Our target is bis(5'-nucleosyl)-tetraphosphatase [asymmetrical], from the Patescibacteria group.

Here is its sequence: MREISAGIIIYRRTKDGPKFLLLYHGGRYWNFPKGKIGDKEARETAFRAALREVREETGLSARDLRFNNRFKVYDRFIYTREKNKIFKIVVYYLAETRQGEIKISEEHSGFGWFLYRDALRMLIHKNLRENLKKANEIVQGKSLRRRKESPAR

And here is the starting design, a 72-residue minibinder: MKEELTPEEREKIMALLLAYKSSPWVRQIFRLMIEHPEPAKRAALIVLEQGLNDEEAIELLAAFIEEFLENQ

Predicted starting complex, target first:
Amino acid sequence: MREISAGIIIYRRTKDGPKFLLLYHGGRYWNFPKGKIGDKEARETAFRAALREVREETGLSARDLRFNNRFKVYDRFIYTREKNKIFKIVVYYLAETRQGEIKISEEHSGFGWFLYRDALRMLIHKNLRENLKKANEIVQGKSLRRRKESPAR
Amino acid sequence: MKEELTPEEREKIMALLLAYKSSPWVRQIFRLMIEHPEPAKRAALIVLEQGLNDEEAIELLAAFIEEFLENQ
Repeated sequence: MREISAGIIIYRRTKDGPKFLLLYHGGRYWNFPKGKIGDKEARETAFRAALREVREETGLSARDLRFNNRFKVYDRFIYTREKNKIFKIVVYYLAETRQGEIKISEEHSGFGWFLYRDALRMLIHKNLRENLKKANEIVQGKSLRRRKESPAR
Repeated sequence: MKEELTPEEREKIMALLLAYKSSPWVRQIFRLMIEHPEPAKRAALIVLEQGLNDEEAIELLAAFIEEFLENQ
């Protein structure tokens, strides 16, 4: 059985540096906001599913998000539920927000904005940590992108 | 911050809408542009600023329209 989900790695810039949004699921683990590509919306793409799930889980709407170019990473894993193997695929996008206020859904018991190093500690699964590392490379590059073309002399 | 679309940006938005005109939500985007030109302009500016590919840009614009219509 295959399950496909989509989510967004979300960060905001603060005076202490970029902080990443994590949600606390059912008192068990921290994760990025994500969810299954919906059955109720015919022909929903991964990107639309990611926007919908983020809005449902965090209250952040599409207008609160700014997307970085071409960031799209995958998390692939297999887990067993009862006797069935489930092939899980999660696609993650990367977005900046200026909205720090989060309205978690009832499915989550908390949220937090974490500096990169703290977010790494909260993420138990290696695949999530690897995707956070990839996202942080982009975010840190944007922090250093103040370099400009030389003006004409 | 940018407050107006350039002529090139307006052409890009129109070209995107025409390329995806068979999609069910593109007619709603055209309606919004006519009935509520300032929200539509603001949505277009935000979408074009982000450097998305064409499919993602149209999908983000559709999400903006859906959110606007839900709040009517």

Every structure and every effect on binding that I describe comes from computation, not experiment.

We begin with the binder mutation E66W, and against the starting design the computed outcome is negative for binding. E66, on the binder's fourth helix, forms a salt bridge with target R48. Tryptophan has no charge to offer that arginine, which may be why this mutant cannot be placed reliably on the target.

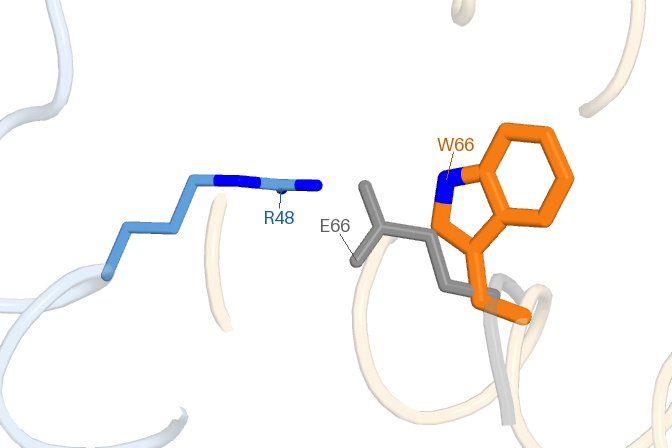
E66W beside target R48, with the old side chain in gray, the new one in orange and the target in blue. In every panel, a dashed line is a polar contact in that particular model; some don't hold up in repeat predictions, and the text doesn't count them.

The A63M mutant is predicted to engage the target less strongly than the start, which is still our running best. A63, also on helix 4, only grazes target L51 and A62. With methionine there, no dependable binding arrangement emerges, so we have no new contacts to explain the loss.

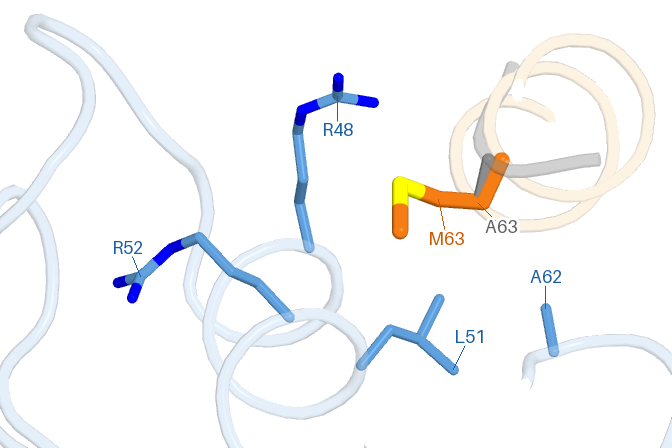
A63M with target R48, L51, R52 and A62.

Take A63Q at the same position, and the predicted verdict is inconsequential. Glutamine rests against target L51 and A62 and adds a hydrogen bond to target R48. So a longer side chain can fit, and size alone seems not to explain the methionine result. But extra contacts need not bring a gain, and we keep alanine.

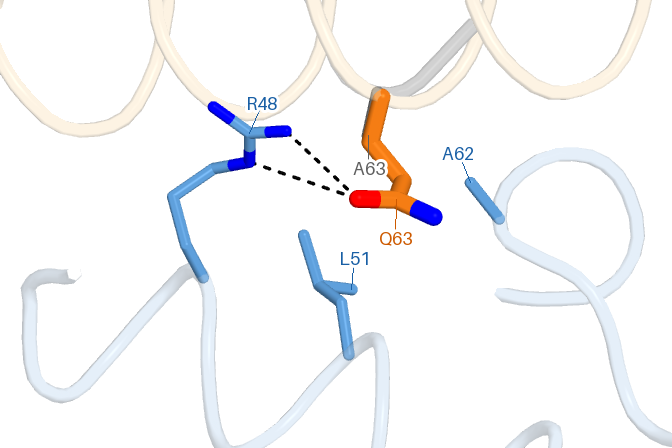
A63Q with target R48, L51 and A62.

For E56Y, the computed outcome against the running best is negative for binding. E56, early in helix 4, lies against target F47. Two aromatic rings can pair well, but this mutant finds no convincing position. Perhaps a rigid ring is hard to accommodate here.

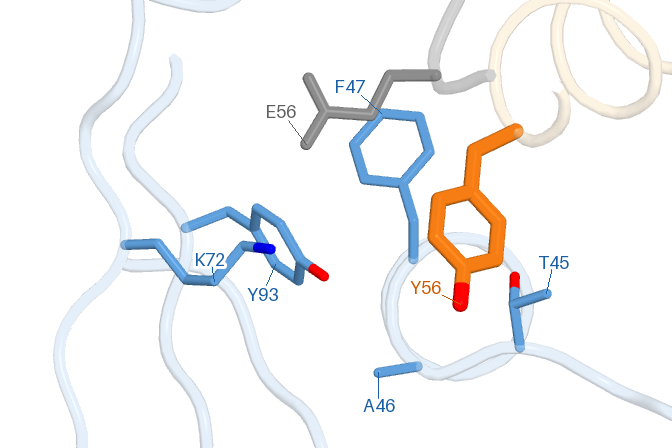
E56Y laid onto the earlier design's pose, with target T45, A46, F47, K72 and Y93.

The E56M mutant is predicted to engage the target more strongly than the running best. Methionine keeps the contact with target F47 and also reaches target F67, while binder E49 gains a salt bridge to target R66. A flexible, nonpolar chain probably suits these two phenylalanines better than charged glutamate or stiff tyrosine. We carry E56M forward.

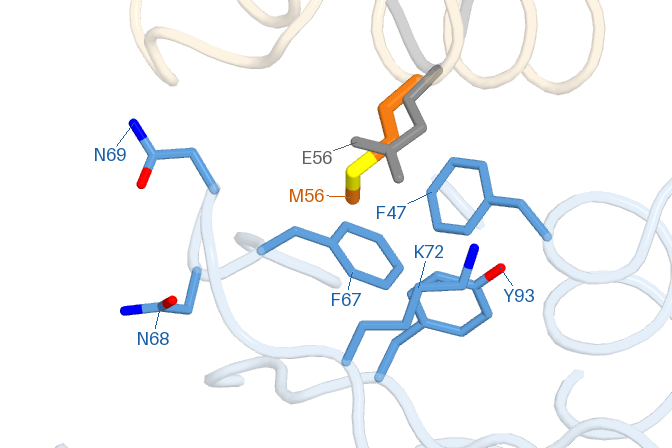
E56M with target F47, F67, N68, N69, K72 and Y93.

Now E49D/L52H, where the predicted verdict is detrimental. E49, on helix 3, makes that salt bridge to target R66, and L52, in the following loop, sits against target F67 and N69. The mutant has no trustworthy placement. Aspartate shortens the acid's reach and histidine makes a greasy contact more polar, so either could be responsible.

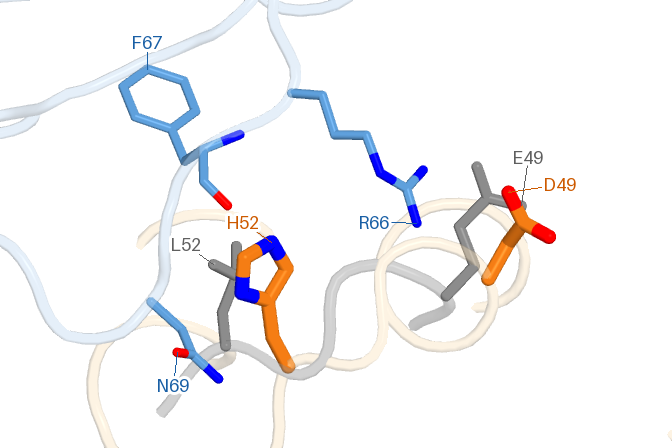
E49D/L52H with target R66, F67 and N69.

Set E67M against the running best, and the computed outcome is strongly negative for binding. Binder E67, on helix 4, lies along target R55, S61 and A62 and hydrogen-bonds to the backbone of A62. With methionine, the complex becomes uncertain. The likely missing piece is the carboxylate, which can accept backbone hydrogen bonds and complement the nearby arginine.

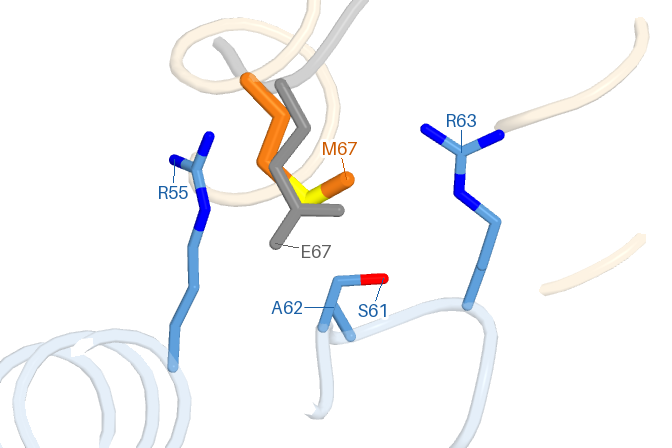
E67M with target R55, S61, A62 and R63.

The E59M mutant is expected to bind less strongly than the running best. E59, on helix 4, hydrogen-bonds to target T45 and leans on target T45, F47 and R48. No clear bound arrangement survives the change. Methionine could supply packing, but it probably cannot replace the bond to threonine.

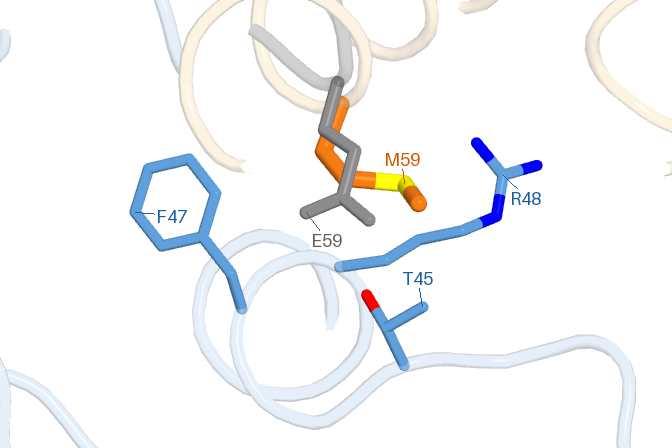
E59M with target T45, F47 and R48.

For I46E/L52I, the predicted verdict is detrimental. I46, on helix 3, only brushes target R66, while L52 in the loop covers target F67 and N69. An acid near arginine sounds attractive, and isoleucine is merely leucine branched differently, yet the mutant cannot be positioned with confidence. We cannot separate the two effects.

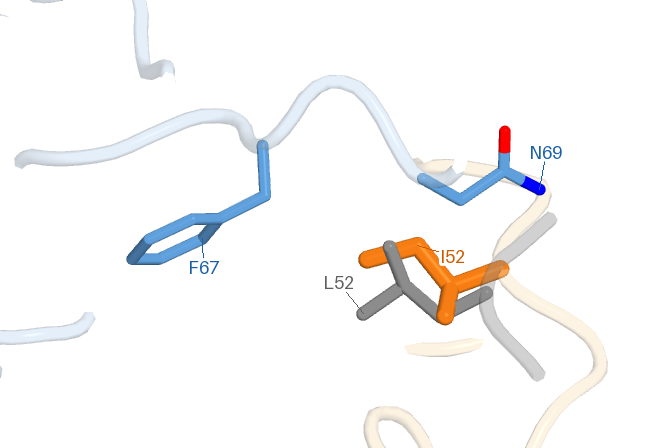
The L52I mutation with target F67 and N69.

With L52V/E70W, the computed outcome is strongly negative for binding relative to the running best. Valine shortens the loop side chain that meets target F67 and N69, and tryptophan removes the helix 4 acid that pairs with target R55. There is no reliable complex to inspect, and lost packing, lost charge pairing or both may be the cause.

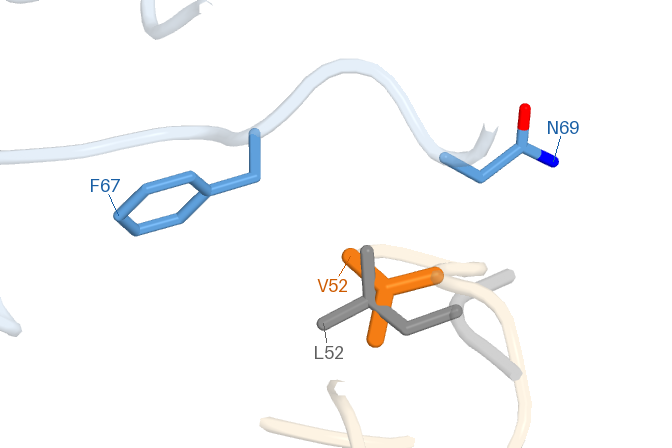
The L52V mutation with target F67 and N69.

The L60P/E67F mutant is predicted to engage the target far less strongly than the running best. On helix 4, L60 nestles against target F47, L51 and F67, and E67 bonds to the backbone of target A62. The mutant's placement is unresolved. Proline tends to break helices and phenylalanine cannot make that hydrogen bond, so both are plausible culprits.

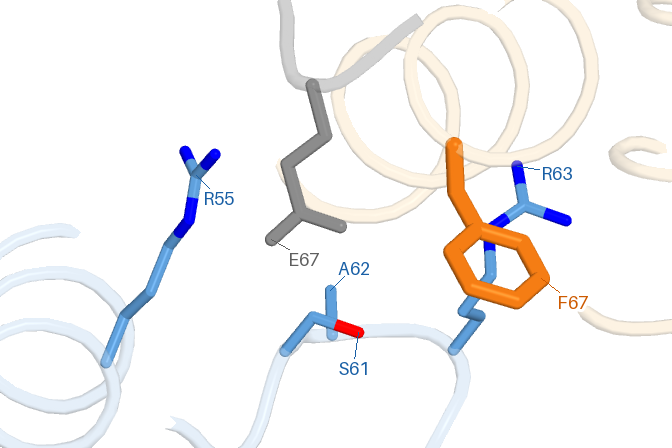
The E67F mutation laid onto the earlier design's pose, with target R55, S61, A62 and R63.

Next is F64L, and the predicted verdict is beneficial. On helix 4, leucine touches target A62 and R63, just as phenylalanine does. The differences lie nearby: binder E67 gains hydrogen bonds to target S61 and the R63 backbone, along with packing against R63. Meanwhile, packing is lost between binder E67 and target R55, and between binder L60 and target L51. A smaller side chain may let the helix settle differently. Our running best is now E56M/F64L.

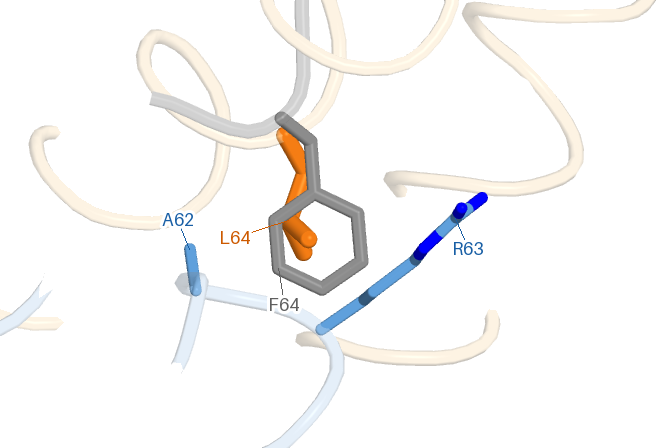
F64L with target A62 and R63.

Compare G51E with that design, and the computed outcome is flat for binding. G51, in the binder's loop, hardly meets target N69. The glutamate hydrogen-bonds to N69, but through its backbone, so the new side chain appears to add little. Glycine stays.

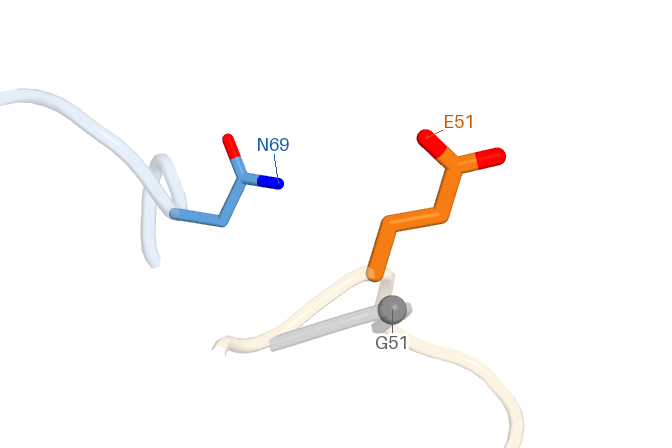
G51E with target N69.

The W25R/L64V mutant is predicted to engage the target far more strongly than the running best. On helix 2, arginine takes over tryptophan's contact with target R48, although that brings two positive charges close together. On helix 4, valine keeps leucine's contacts with target A62 and R63. Binder L60 now rests on target L51 and A62, and binder E67 returns to target R55. In exchange, E67 gives up its bond to target S61 and its packing against R63, and binder N53 loses a bond to the backbone of target N69.

A still smaller residue at binder position 64 may seat the helix better, but neither mutation is tested alone, and the contacts do not readily explain so large a gain. We carry both forward.

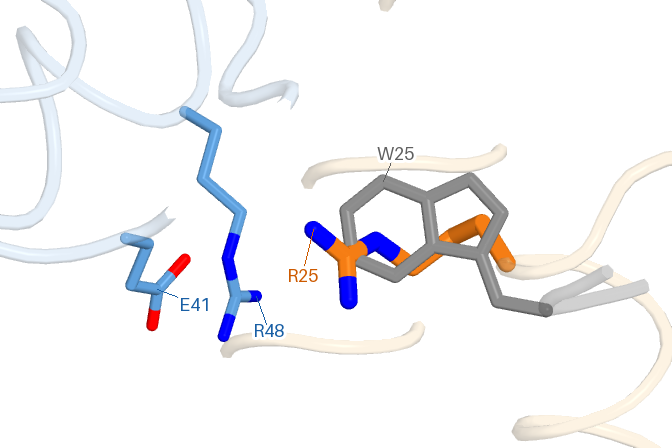
The W25R mutation with target E41 and R48.

For E59D, the predicted verdict is detrimental. On helix 4, aspartate keeps the hydrogen bond to target T45 and the contacts with F47 and R48, and even adds a bond from its backbone to R48. Farther along, however, binder E67 loses a salt bridge that it makes with target R55 in the running best. The shorter acid may hold its partners at the cost of shifting the helix.

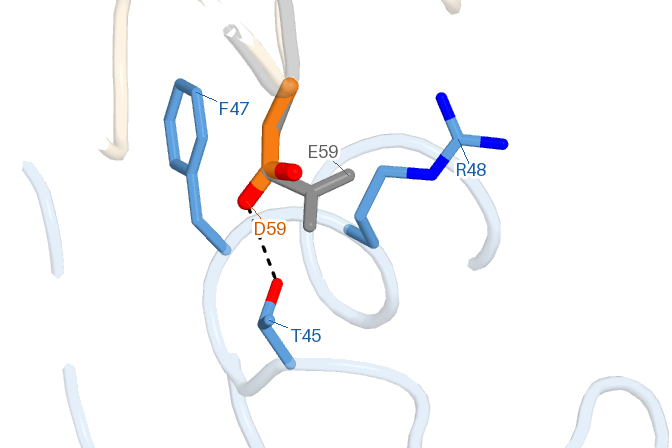
E59D with target T45, F47 and R48.

Make the same substitution in E67D, and the computed outcome is flat for binding. Aspartate preserves the salt bridge to target R55 and the hydrogen bonds to the backbone of target A62 and R63. Elsewhere, binder L60 loses touch with target A62, and binder R42 approaches the like-charged target R63. Here the carboxylate seems to matter more than chain length. We stay with glutamate.

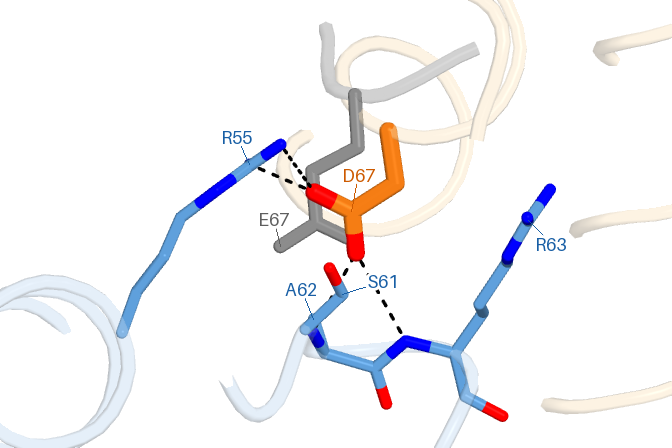
E67D with target R55, S61, A62 and R63.

The Q50I/N71W mutant is expected to bind far less strongly than the running best. Q50, on helix 3, lies against target R66 and hydrogen-bonds to the backbone of target F67, while N71, at the end of helix 4, just skims target R63. The mutant yields no credible bound structure. Isoleucine's side chain cannot make glutamine's bond, though the bulky tryptophan may share the blame.

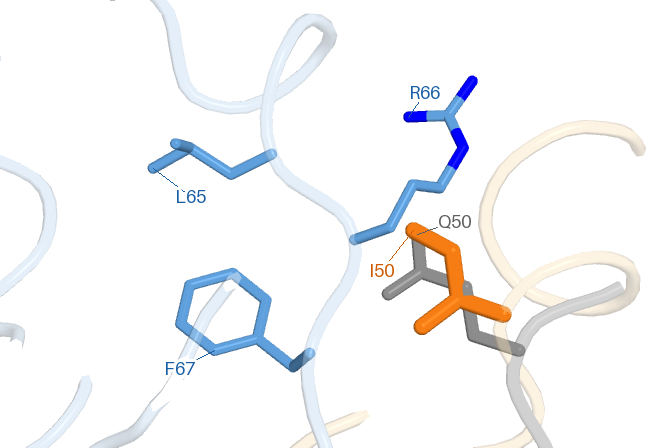
The Q50I mutation laid onto the earlier design's pose, with target L65, R66 and F67.

For G51Y, the predicted verdict is detrimental. In the running best, this loop glycine already bonds through its backbone to target N69, and tyrosine does likewise. Binder I46 and E49 gain packing against target R63 and R66, respectively. But binder L52 loses target N69, E59 loses its hydrogen bond to target T45, and E66 loses its salt bridge to target R48. Since glutamate is tolerated here in an earlier design, the ring's bulk may be what shifts the binder.

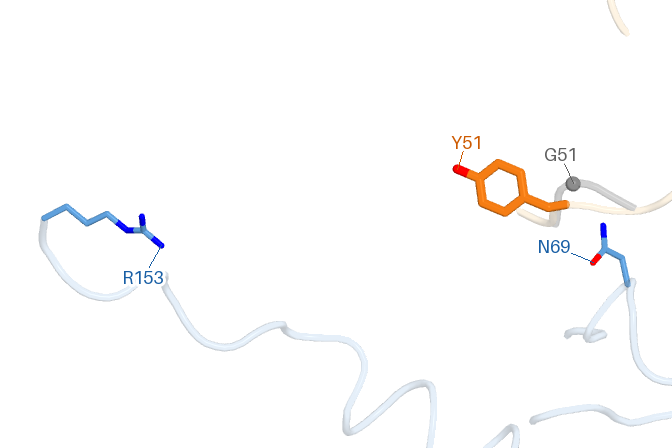
G51Y with target N69 and R153.

That leaves W25R/E56M/F64V as the best design overall, with a confidently modelled interface and predicted binding far better than that of the start.

Here is its sequence: MKEELTPEEREKIMALLLAYKSSPRVRQIFRLMIEHPEPAKRAALIVLEQGLNDEMAIELLAAVIEEFLENQ

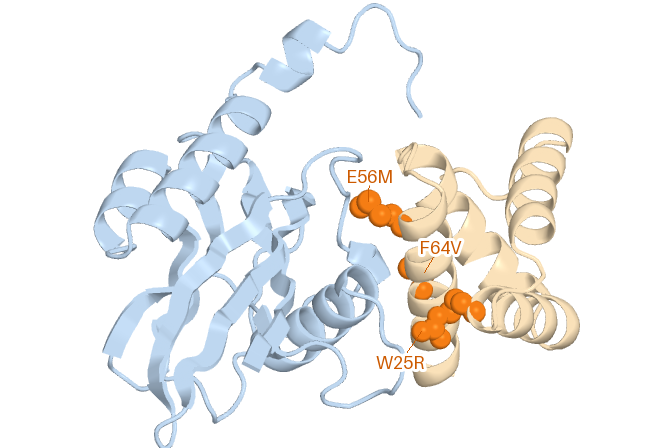
The whole final complex, with the target in pale blue, the binder in pale orange and the side chains of W25R/E56M/F64V as orange spheres.

So what does this target want from a binder? The predictions favor an interface carried mainly by helix 4, with nonpolar side chains at its center: flexible methionine at 56 against target F47 and F67, leucine at 60 against target L51, A62 and F67, and a compact aliphatic residue at 64 against target A62 and R63. Valine there is supported only in combination with binder R25.

Around that center, they favor acids: glutamate at binder position 59 for target T45, at 66 for target R48 and at 70 for target R55, with either glutamate or aspartate at 67 for target R55 and the nearby backbone. Binder E49, Q50 and L52 add a salt bridge, a hydrogen bond and packing along target R66, F67 and N69, although the evidence for these, as for binder L60 and E70, comes from paired mutations.

Finally, the predictions argue against replacing those acids with nonpolar residues, shortening binder E59, putting methionine at 63, or placing aromatic rings at 51, 56 or 64.